Designing a minibinder for a DUF1488 family protein

Target, a DUF1488 family protein from Sulfuricurvum sp.: MQNRHRLGRKMNIQFNLQGSTPWAVDKGISFIAKVDGNNVTCTVTKEYLTDCDPVNKERSDIDKFNANKYRIQSIAEDKIRNKIFPVIINKSDLK

Starting binder: SEEELLEFYKEEIRNNINVLIDDWDEEELLEVADALIEVFEDHGASDRQVRRLKRFARRLIRELAQ

Computed backbone of the complex, before any changes:
């Protein structure tokens, strides 16, 4: 690998990008993390959403995501920084 | 279309590899690519698409490692 010394910098990770919204997929909800300029798709499973948002049983998966966005994004960030790819947040990630 | 979906899968592989390229060796990057392709298989990627994606990933990683 020729391309570099490491400068000791941490990854730049951004959520909630302008023009980017979460969307439904078969297994749950997908959303974008922009990691050093790369659009990385992250997915949180339906099982996680059900367990993490038990209070309102009738809330859609997208609404459950939006209600717990900070928590979900924090888990996604941790996975990205620990280089656990693909980024999938499932029931085992619930504390 | 099948071709549009194939290009989407390639872009996903590229985005993930680009995040890891500076810190990971070729074997580790290939493992990530294989995990992504397995996800695509679960979502209906054909055997032909899978073979093309594996070839694409090997070529991409070799190119980026140089």
């Amino acid at each position: 690998m020729q391309n570099r010394h490491r400068l000791g910098r941490k990854m730049n990770i951004q959520f909630n990008l302008q023009g980017s919204t979460p969307w439904a997929v078969d297994k749950g909800i997908s959303f974008i993390a922009k990691v050093d300029g790369n659009n990385v798709t992250c997915t949180v499973t339906k099982e996680y959403l059900t367990d993490c948002d038990p209070v309102n049983k009738e809330r859609s998966d997208i609404d459950k995501f939006n209600a717990n966005k900070y928590r979900i994004q924090s888990i996604a960030e941790d996975k990205i920084r620990n280089k656990i790819f693909p980024v999938i947040i499932n029931k085992s990630d619930l504390k | 279309s099948e071709e549009e979906l194939l290009e989407f899968y390639k872009e996903e592989i590229r985005n993930n590899i680009n995040v890891l390229i500076d810190d990971w060796d070729e074997e580790e990057l290939l493992e990530v690519a294989d995990a992504l392709i397995e996800v695509f298989e679960d979502h209906g990627a054909s055997d032909r698409q899978v073979r093309r994606l594996k070839r694409f990933a090997r070529r991409l990683i070799r190119e980026l490692a140089q």

All structures and changes in binding described here are computed predictions, not measurements.

1. How does N15D+N16Y+V19F+H43Q compare with the starting binder, the initial reference? Result: It ranks far worse and has no reliable bound structure. In the reference, Asn15 of helix 1 hydrogen-bonds to the backbone of target Asn39, Asn16 and Val19 lie against target Phe85, and His43 of helix 2 meets target Lys27. The new aromatic rings may crowd Phe85, but no single substitution can be blamed.

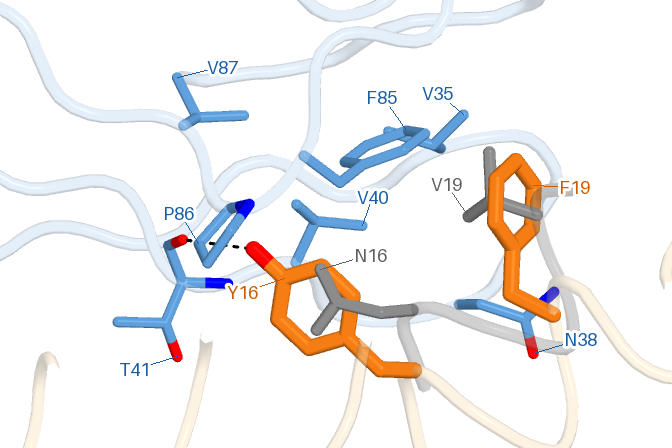
V19F and N16Y near target Val35, Asn38 and Phe85, with old side chains gray, new ones orange and target residues blue. These views use one predicted model apiece and draw its polar contacts as dashes; only those that persist from model to model count as bonds in the text.

2. What does W24F do in the loop after helix 1? Result: The variant ranks far better and becomes the reference. Phe24 rests against target Lys83, as tryptophan did, while binder Glu12, Asp42 and His43 gain packing with target Thr41, Lys27 and Val25, respectively. Either ring can cover a lysine's hydrocarbon stem, but the smaller one may let both helices settle closer.

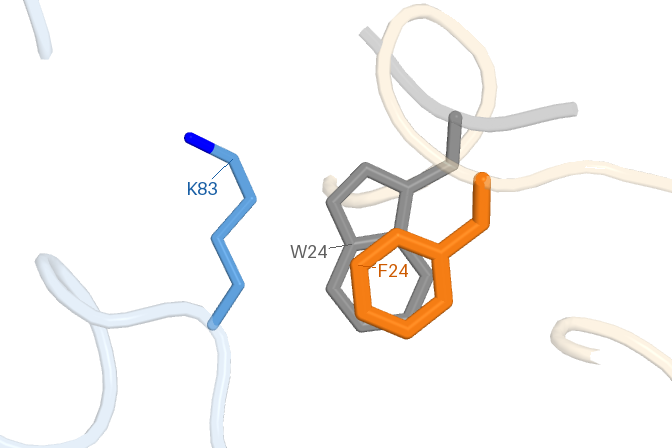
W24F beside target Lys83.

3. How does V39I+D42L, in helix 2, fare? Result: It is predicted to stabilize the complex, and both substitutions are kept. Binder Val39 only grazed target Ile88, whereas the larger Ile39 reaches target Trp23, Pro86 and Ile88. Binder Glu12 and Phe40 also gain contact with Trp23. Leu42 gives up aspartate's salt bridge to target Lys27, so better hydrophobic filling may outweigh the lost charge pair.

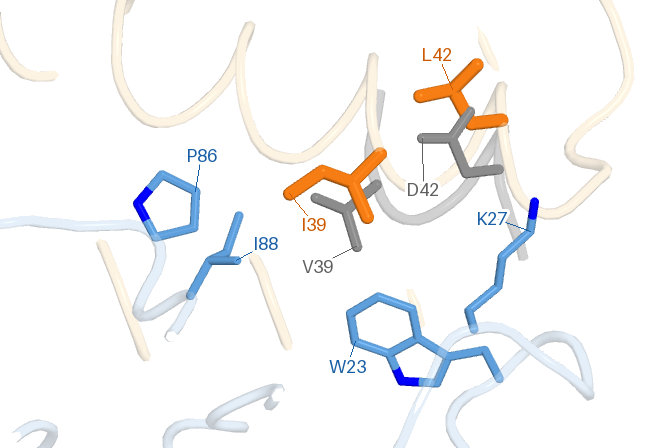
V39I+D42L with target Trp23, Lys27, Pro86 and Ile88.

4. What follows from E41K+H43M, further along helix 2? Result: This variant ranks worse. Binder position 41 makes no lasting target contact with either charge. His43 lay against target Trp23, Ala24 and Lys27, but Met43 finds no steady partner here, and binder Glu12 and Phe40 lose Trp23 too. That lost packing is a plausible cause.

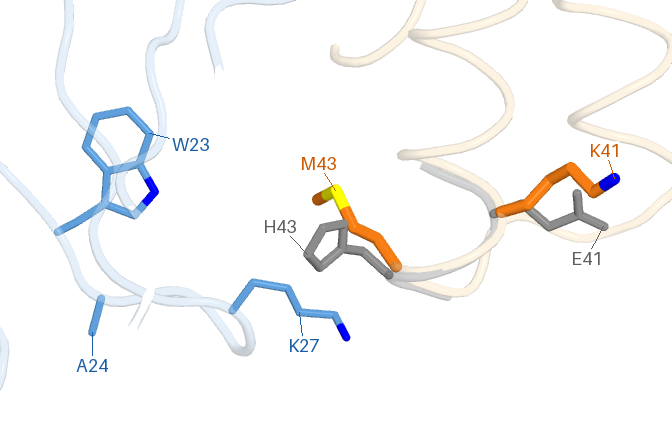
E41K+H43M with target Trp23, Ala24 and Lys27.

5. What is the effect of E12Y in helix 1? Result: The substitution is predicted to destabilize the complex greatly, leaving the binder's placement uncertain. Binder Glu12 hydrogen-bonds to the backbone and side chain of target Thr41, on a strand. A bulky, neutral tyrosine probably cannot reproduce the carboxylate's bonding geometry.

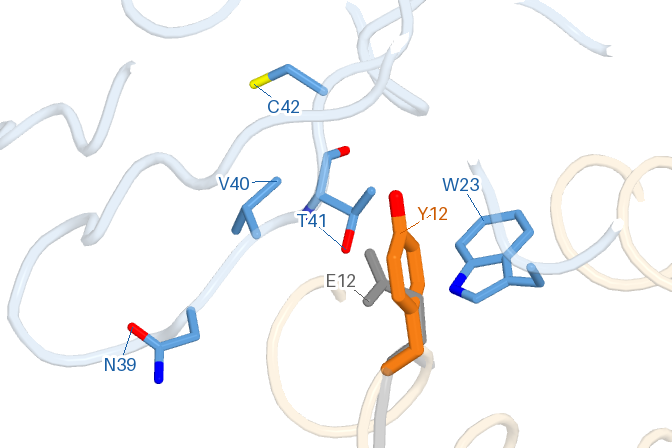
E12Y, overlaid on the reference pose, near target Trp23 and Thr41.

6. How does F8I+I39T, spanning helices 1 and 2, compare? Result: It ranks far worse, with no dependable model of the complex. In the reference, Phe8 and Ile39 both touch target Trp23, and Ile39 also covers target Pro86 and Ile88. Both replacements are smaller and threonine is polar, so either could leave this hydrophobic patch poorly covered.

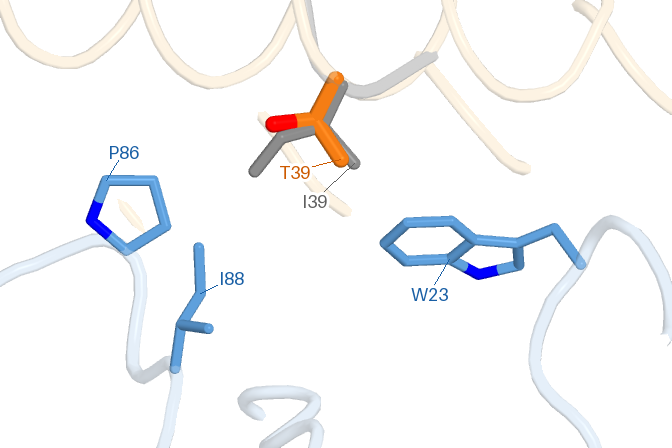
I39T, overlaid on the reference pose, with target Trp23, Pro86 and Ile88.

7. What happens with F8I+V19I+A35P+I39R? Result: A large destabilization is predicted, and no clear binding arrangement emerges. Binder Phe8 met target Trp23, binder Val19 met target Phe85, and binder Ala35 and Ile39 met target Pro86. Proline may distort helix 2 and arginine brings charge to a nonpolar site, though their effects cannot be separated from those of the isoleucines.

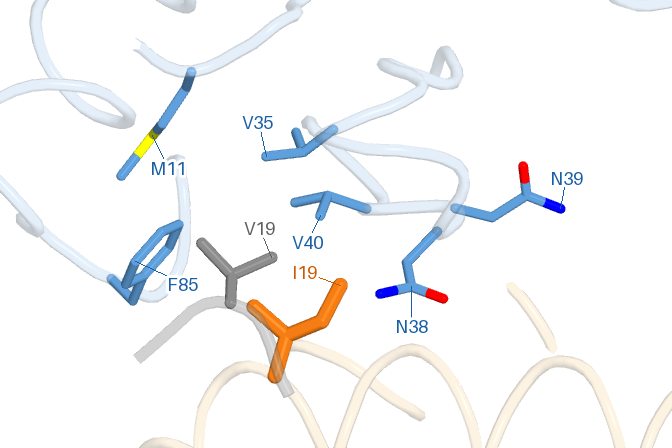
V19I among target Val35, Asn38 and Phe85.

8. Where does V19L+L36Q rank? Result: It comes out far worse than the reference and cannot be placed reliably on the target. Binder Val19 fits among target Val35, Asn38 and Phe85, while binder Leu36 leans on target Pro86. Leucine may be too long for the first site, and polar glutamine may be a poor partner for the proline ring.

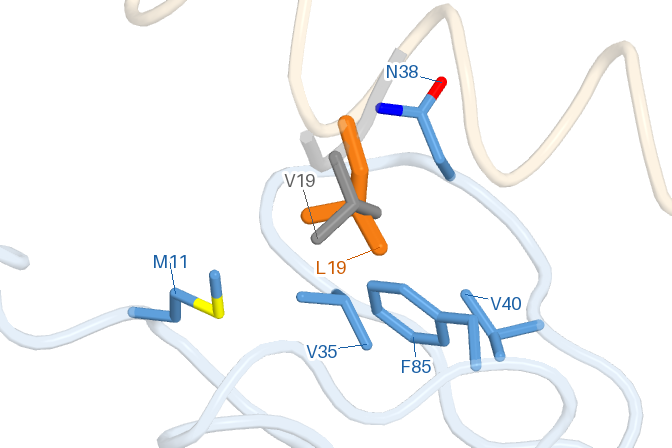
V19L with target Val35, Asn38 and Phe85.

9. What does D25E+H43S change? Result: The pair is predicted to destabilize the complex. Binder loop position 25 has no stable target contact before or after. Ser43 loses histidine's contacts with target Trp23, Ala24 and Lys27, and binder Glu12 and Phe40 again part from Trp23. Serine is probably too short to reach this target loop.

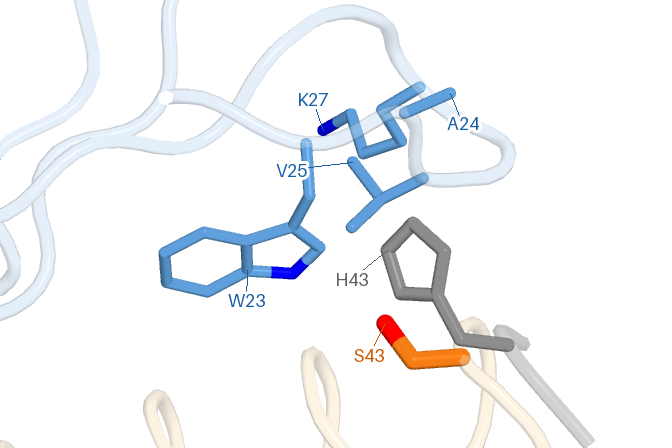
H43S near target Trp23, Ala24, Val25 and Lys27.

10. How does N15E+N18S+I39M+F40K fare? Result: It ranks far worse, without a trustworthy bound model. Binder Asn15 and Asn18 had hydrogen-bonded to target Asn39 and Asn38, respectively, and binder Ile39 and Phe40 had touched target Trp23. Altered side-chain lengths could break those bonds, and lysine could disturb the packing, but the cause is unresolved.

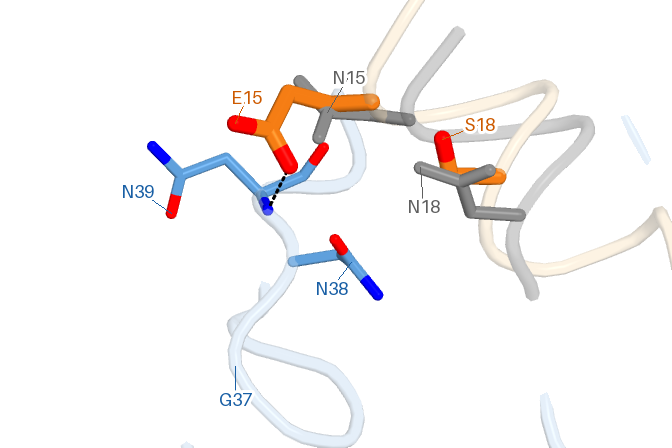
N15E and N18S beside target Gly37, Asn38 and Asn39.

11. What comes of A35G+L36V+F40A+H43M, all in helix 2? Result: The variant ranks better and is the new reference. Gly35 retains little of alanine's contact with target Pro86, while Val36 still sits against it. Ala40 loses target Trp23, as does binder Glu12. Met43 now lies against target Val25 and Lys27, unlike in variant 4. Smaller neighbors may let methionine reach this loop, but the gain belongs to the whole set.

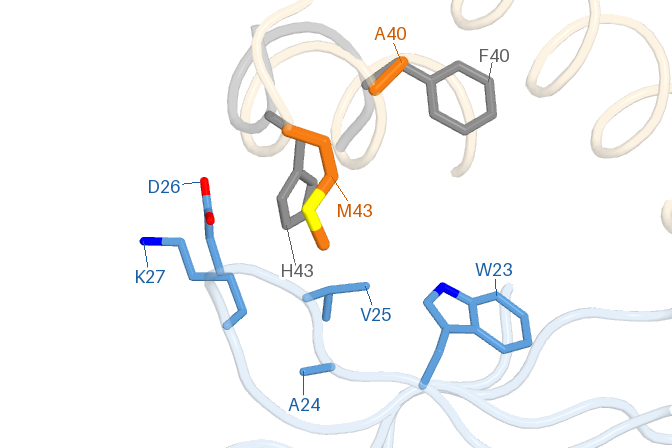
H43M and F40A with target Trp23, Val25 and Lys27.

12. How does N16L+V19I, in helix 1, compare? Result: It ranks worse. Leu16 keeps target Phe85 and adds target Val40, but Ile19 loses Phe85. Binder Val32, Val36 and Met43 also lose target Phe85, Pro86 and Lys27, respectively. Extra bulk on helix 1 may shift the binder at the expense of helix 2.

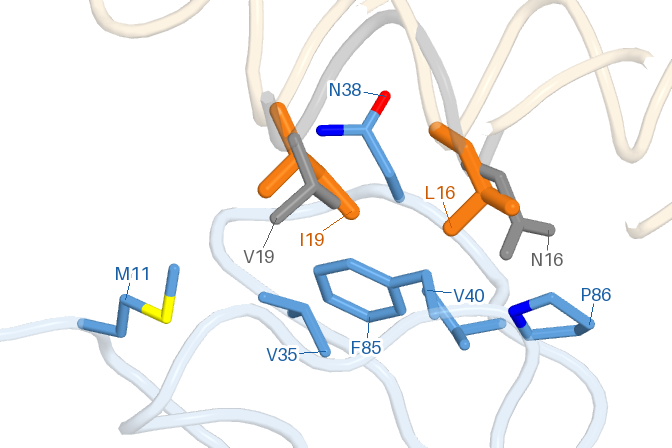
N16L+V19I near target Val35, Val40 and Phe85.

13. What is the effect of N16L+V32F? Result: The complex is predicted to be much less stable. Both binder positions, one in helix 1 and one in helix 2, still touch target Phe85. However, binder Val19 loses that ring and binder Val36 loses target Pro86, suggesting that the new side chains displace their neighbors from an already snug site.

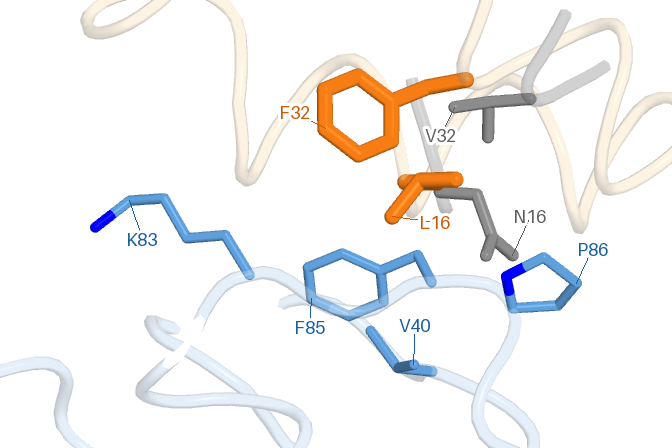
N16L+V32F with target Phe85 and Pro86.

14. What does N18K+V19I do in helix 1? Result: This pair ranks far worse. Lys18 loses the hydrogen bond to target Asn38 and hardly brushes it, and Ile19 keeps target Val35 and Phe85 but not Asn38. Binder Asn15 stops packing against target Asn38 and Asn39, and binder Met43 leaves target Lys27. The short amide at position 18 may help align the helix with the strand.

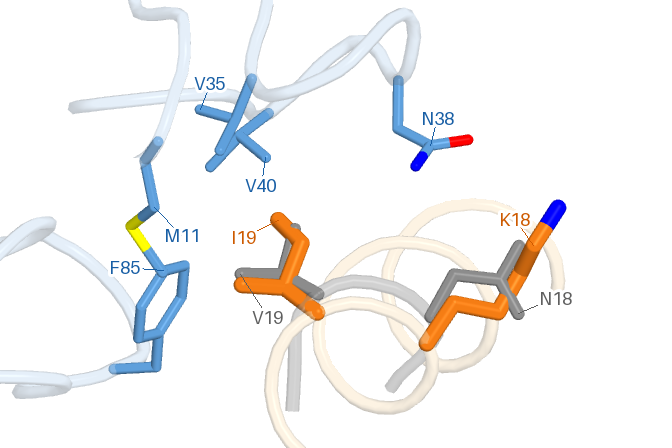
N18K+V19I near target Val35, Asn38 and Phe85.

15. Where does N15M rank? Result: It is about level with the reference and is not carried forward. Met15 still lies against target Asn38 and Asn39 but lacks asparagine's hydrogen bond to the Asn39 backbone. That bond seems dispensable if the packing remains.

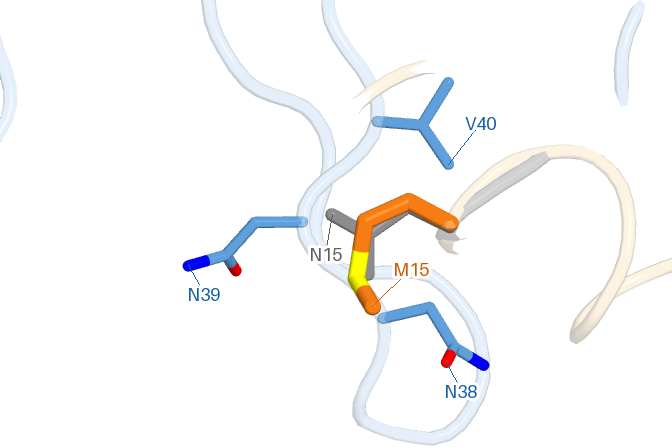
N15M beside target Asn38, Asn39 and Val40.

16. What follows from N16F+G35V? Result: It is predicted to destabilize the complex strongly, and its bound position is unclear. Binder Asn16 touched target Phe85, and binder Gly35 only skimmed target Pro86. Enlarging both may leave too little room for this target loop.

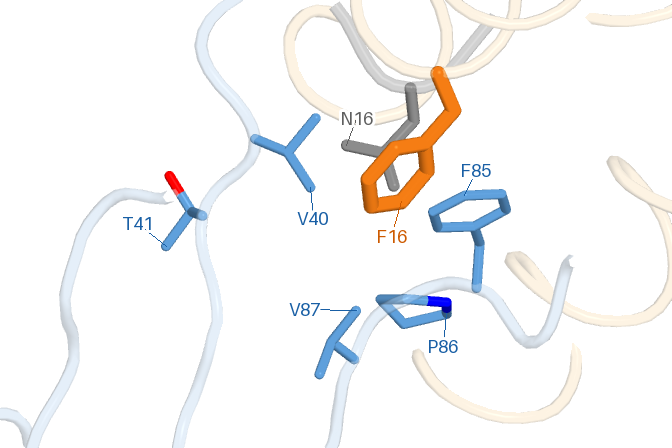
N16F near target Val40, Phe85 and Pro86.

17. How does E12Q+V19N+F24E+V36Y fare? Result: The variant ranks far worse and yields no convincing complex. It neutralizes the carboxylate bonded to target Thr41, makes the valine beside target Phe85 polar, removes the ring against target Lys83 and enlarges the side chain at target Pro86. Any of these could contribute.

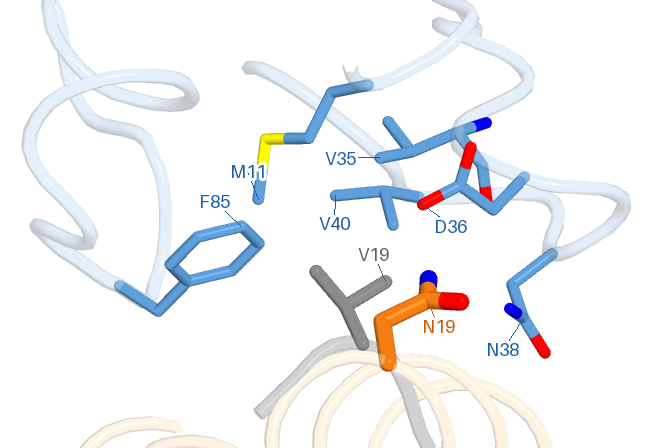
V19N, overlaid on the reference pose, among target Val35, Asn38 and Phe85.

18. What happens with N15Y+L20E in helix 1? Result: It ranks far worse, with no reliable placement. Binder Asn15 lay along target Asn38 and Asn39, and binder Leu20 against target Lys83 and Phe85. Glutamate could in principle pair with the lysine, but it probably suits the aromatic ring poorly. Tyrosine may also be too bulky where methionine was tolerated.

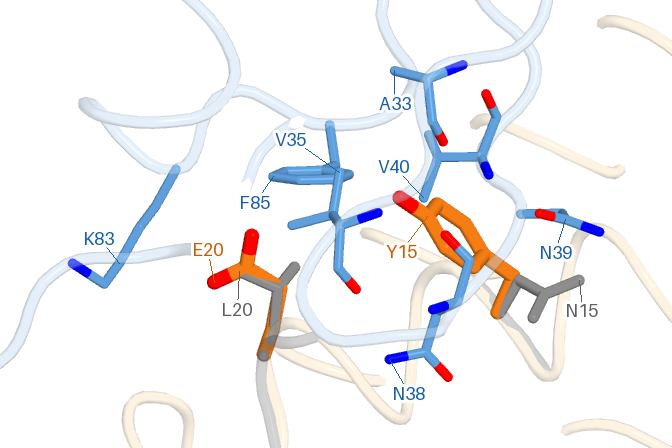
N15Y+L20E, overlaid on the reference pose, with target Asn38, Asn39, Lys83 and Phe85.

The best design overall is variant 11, which carries W24F+A35G+L36V+V39I+F40A+D42L+H43M. It ranks far better than the starting binder, and its interface is predicted with confidence.

Final binder: SEEELLEFYKEEIRNNINVLIDDFDEEELLEVADGVIEIAELMGASDRQVRRLKRFARRLIRELAQ

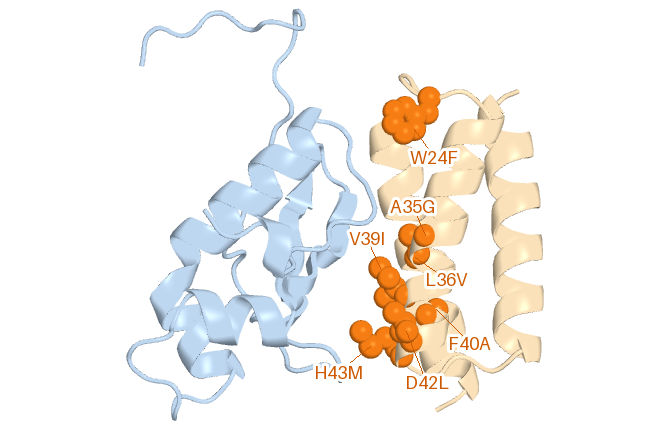
The final complex, with the target pale blue, the binder pale orange and side chains that differ from the start as orange spheres.

The predictions favor a binder that fits closely around the target's Lys83, Phe85, Pro86 and Ile88, mostly through hydrophobic side chains of moderate size. On the binder, Asn16, Val19, Leu20 and Val32 surround Phe85, Val36 meets Pro86, and Ile39 spans Pro86 and Ile88. Against Lys83, phenylalanine is preferred to tryptophan at binder position 24, the only gain traced to a single substitution. Binder Leu42 and Met43 cover target Lys27, with Met43 also reaching target Val25, although methionine is favored only in the variant with smaller residues at binder positions 35, 36 and 40.

Along the target strand, the predictions favor hydrogen-bonding partners: binder Glu12 for target Thr41 and, less certainly, binder Asn18 for target Asn38. Binder position 15 accepts asparagine or methionine. The changes to avoid on the binder are tyrosine at 12, added bulk at 16, 19 or 32, and polar or charged side chains at 19, 20, 24, 36 or 39. Apart from tyrosine at 12, these cautions rest on combined substitutions, but together they suggest that preserving the fit of both helices matters more than adding hydrophobic bulk.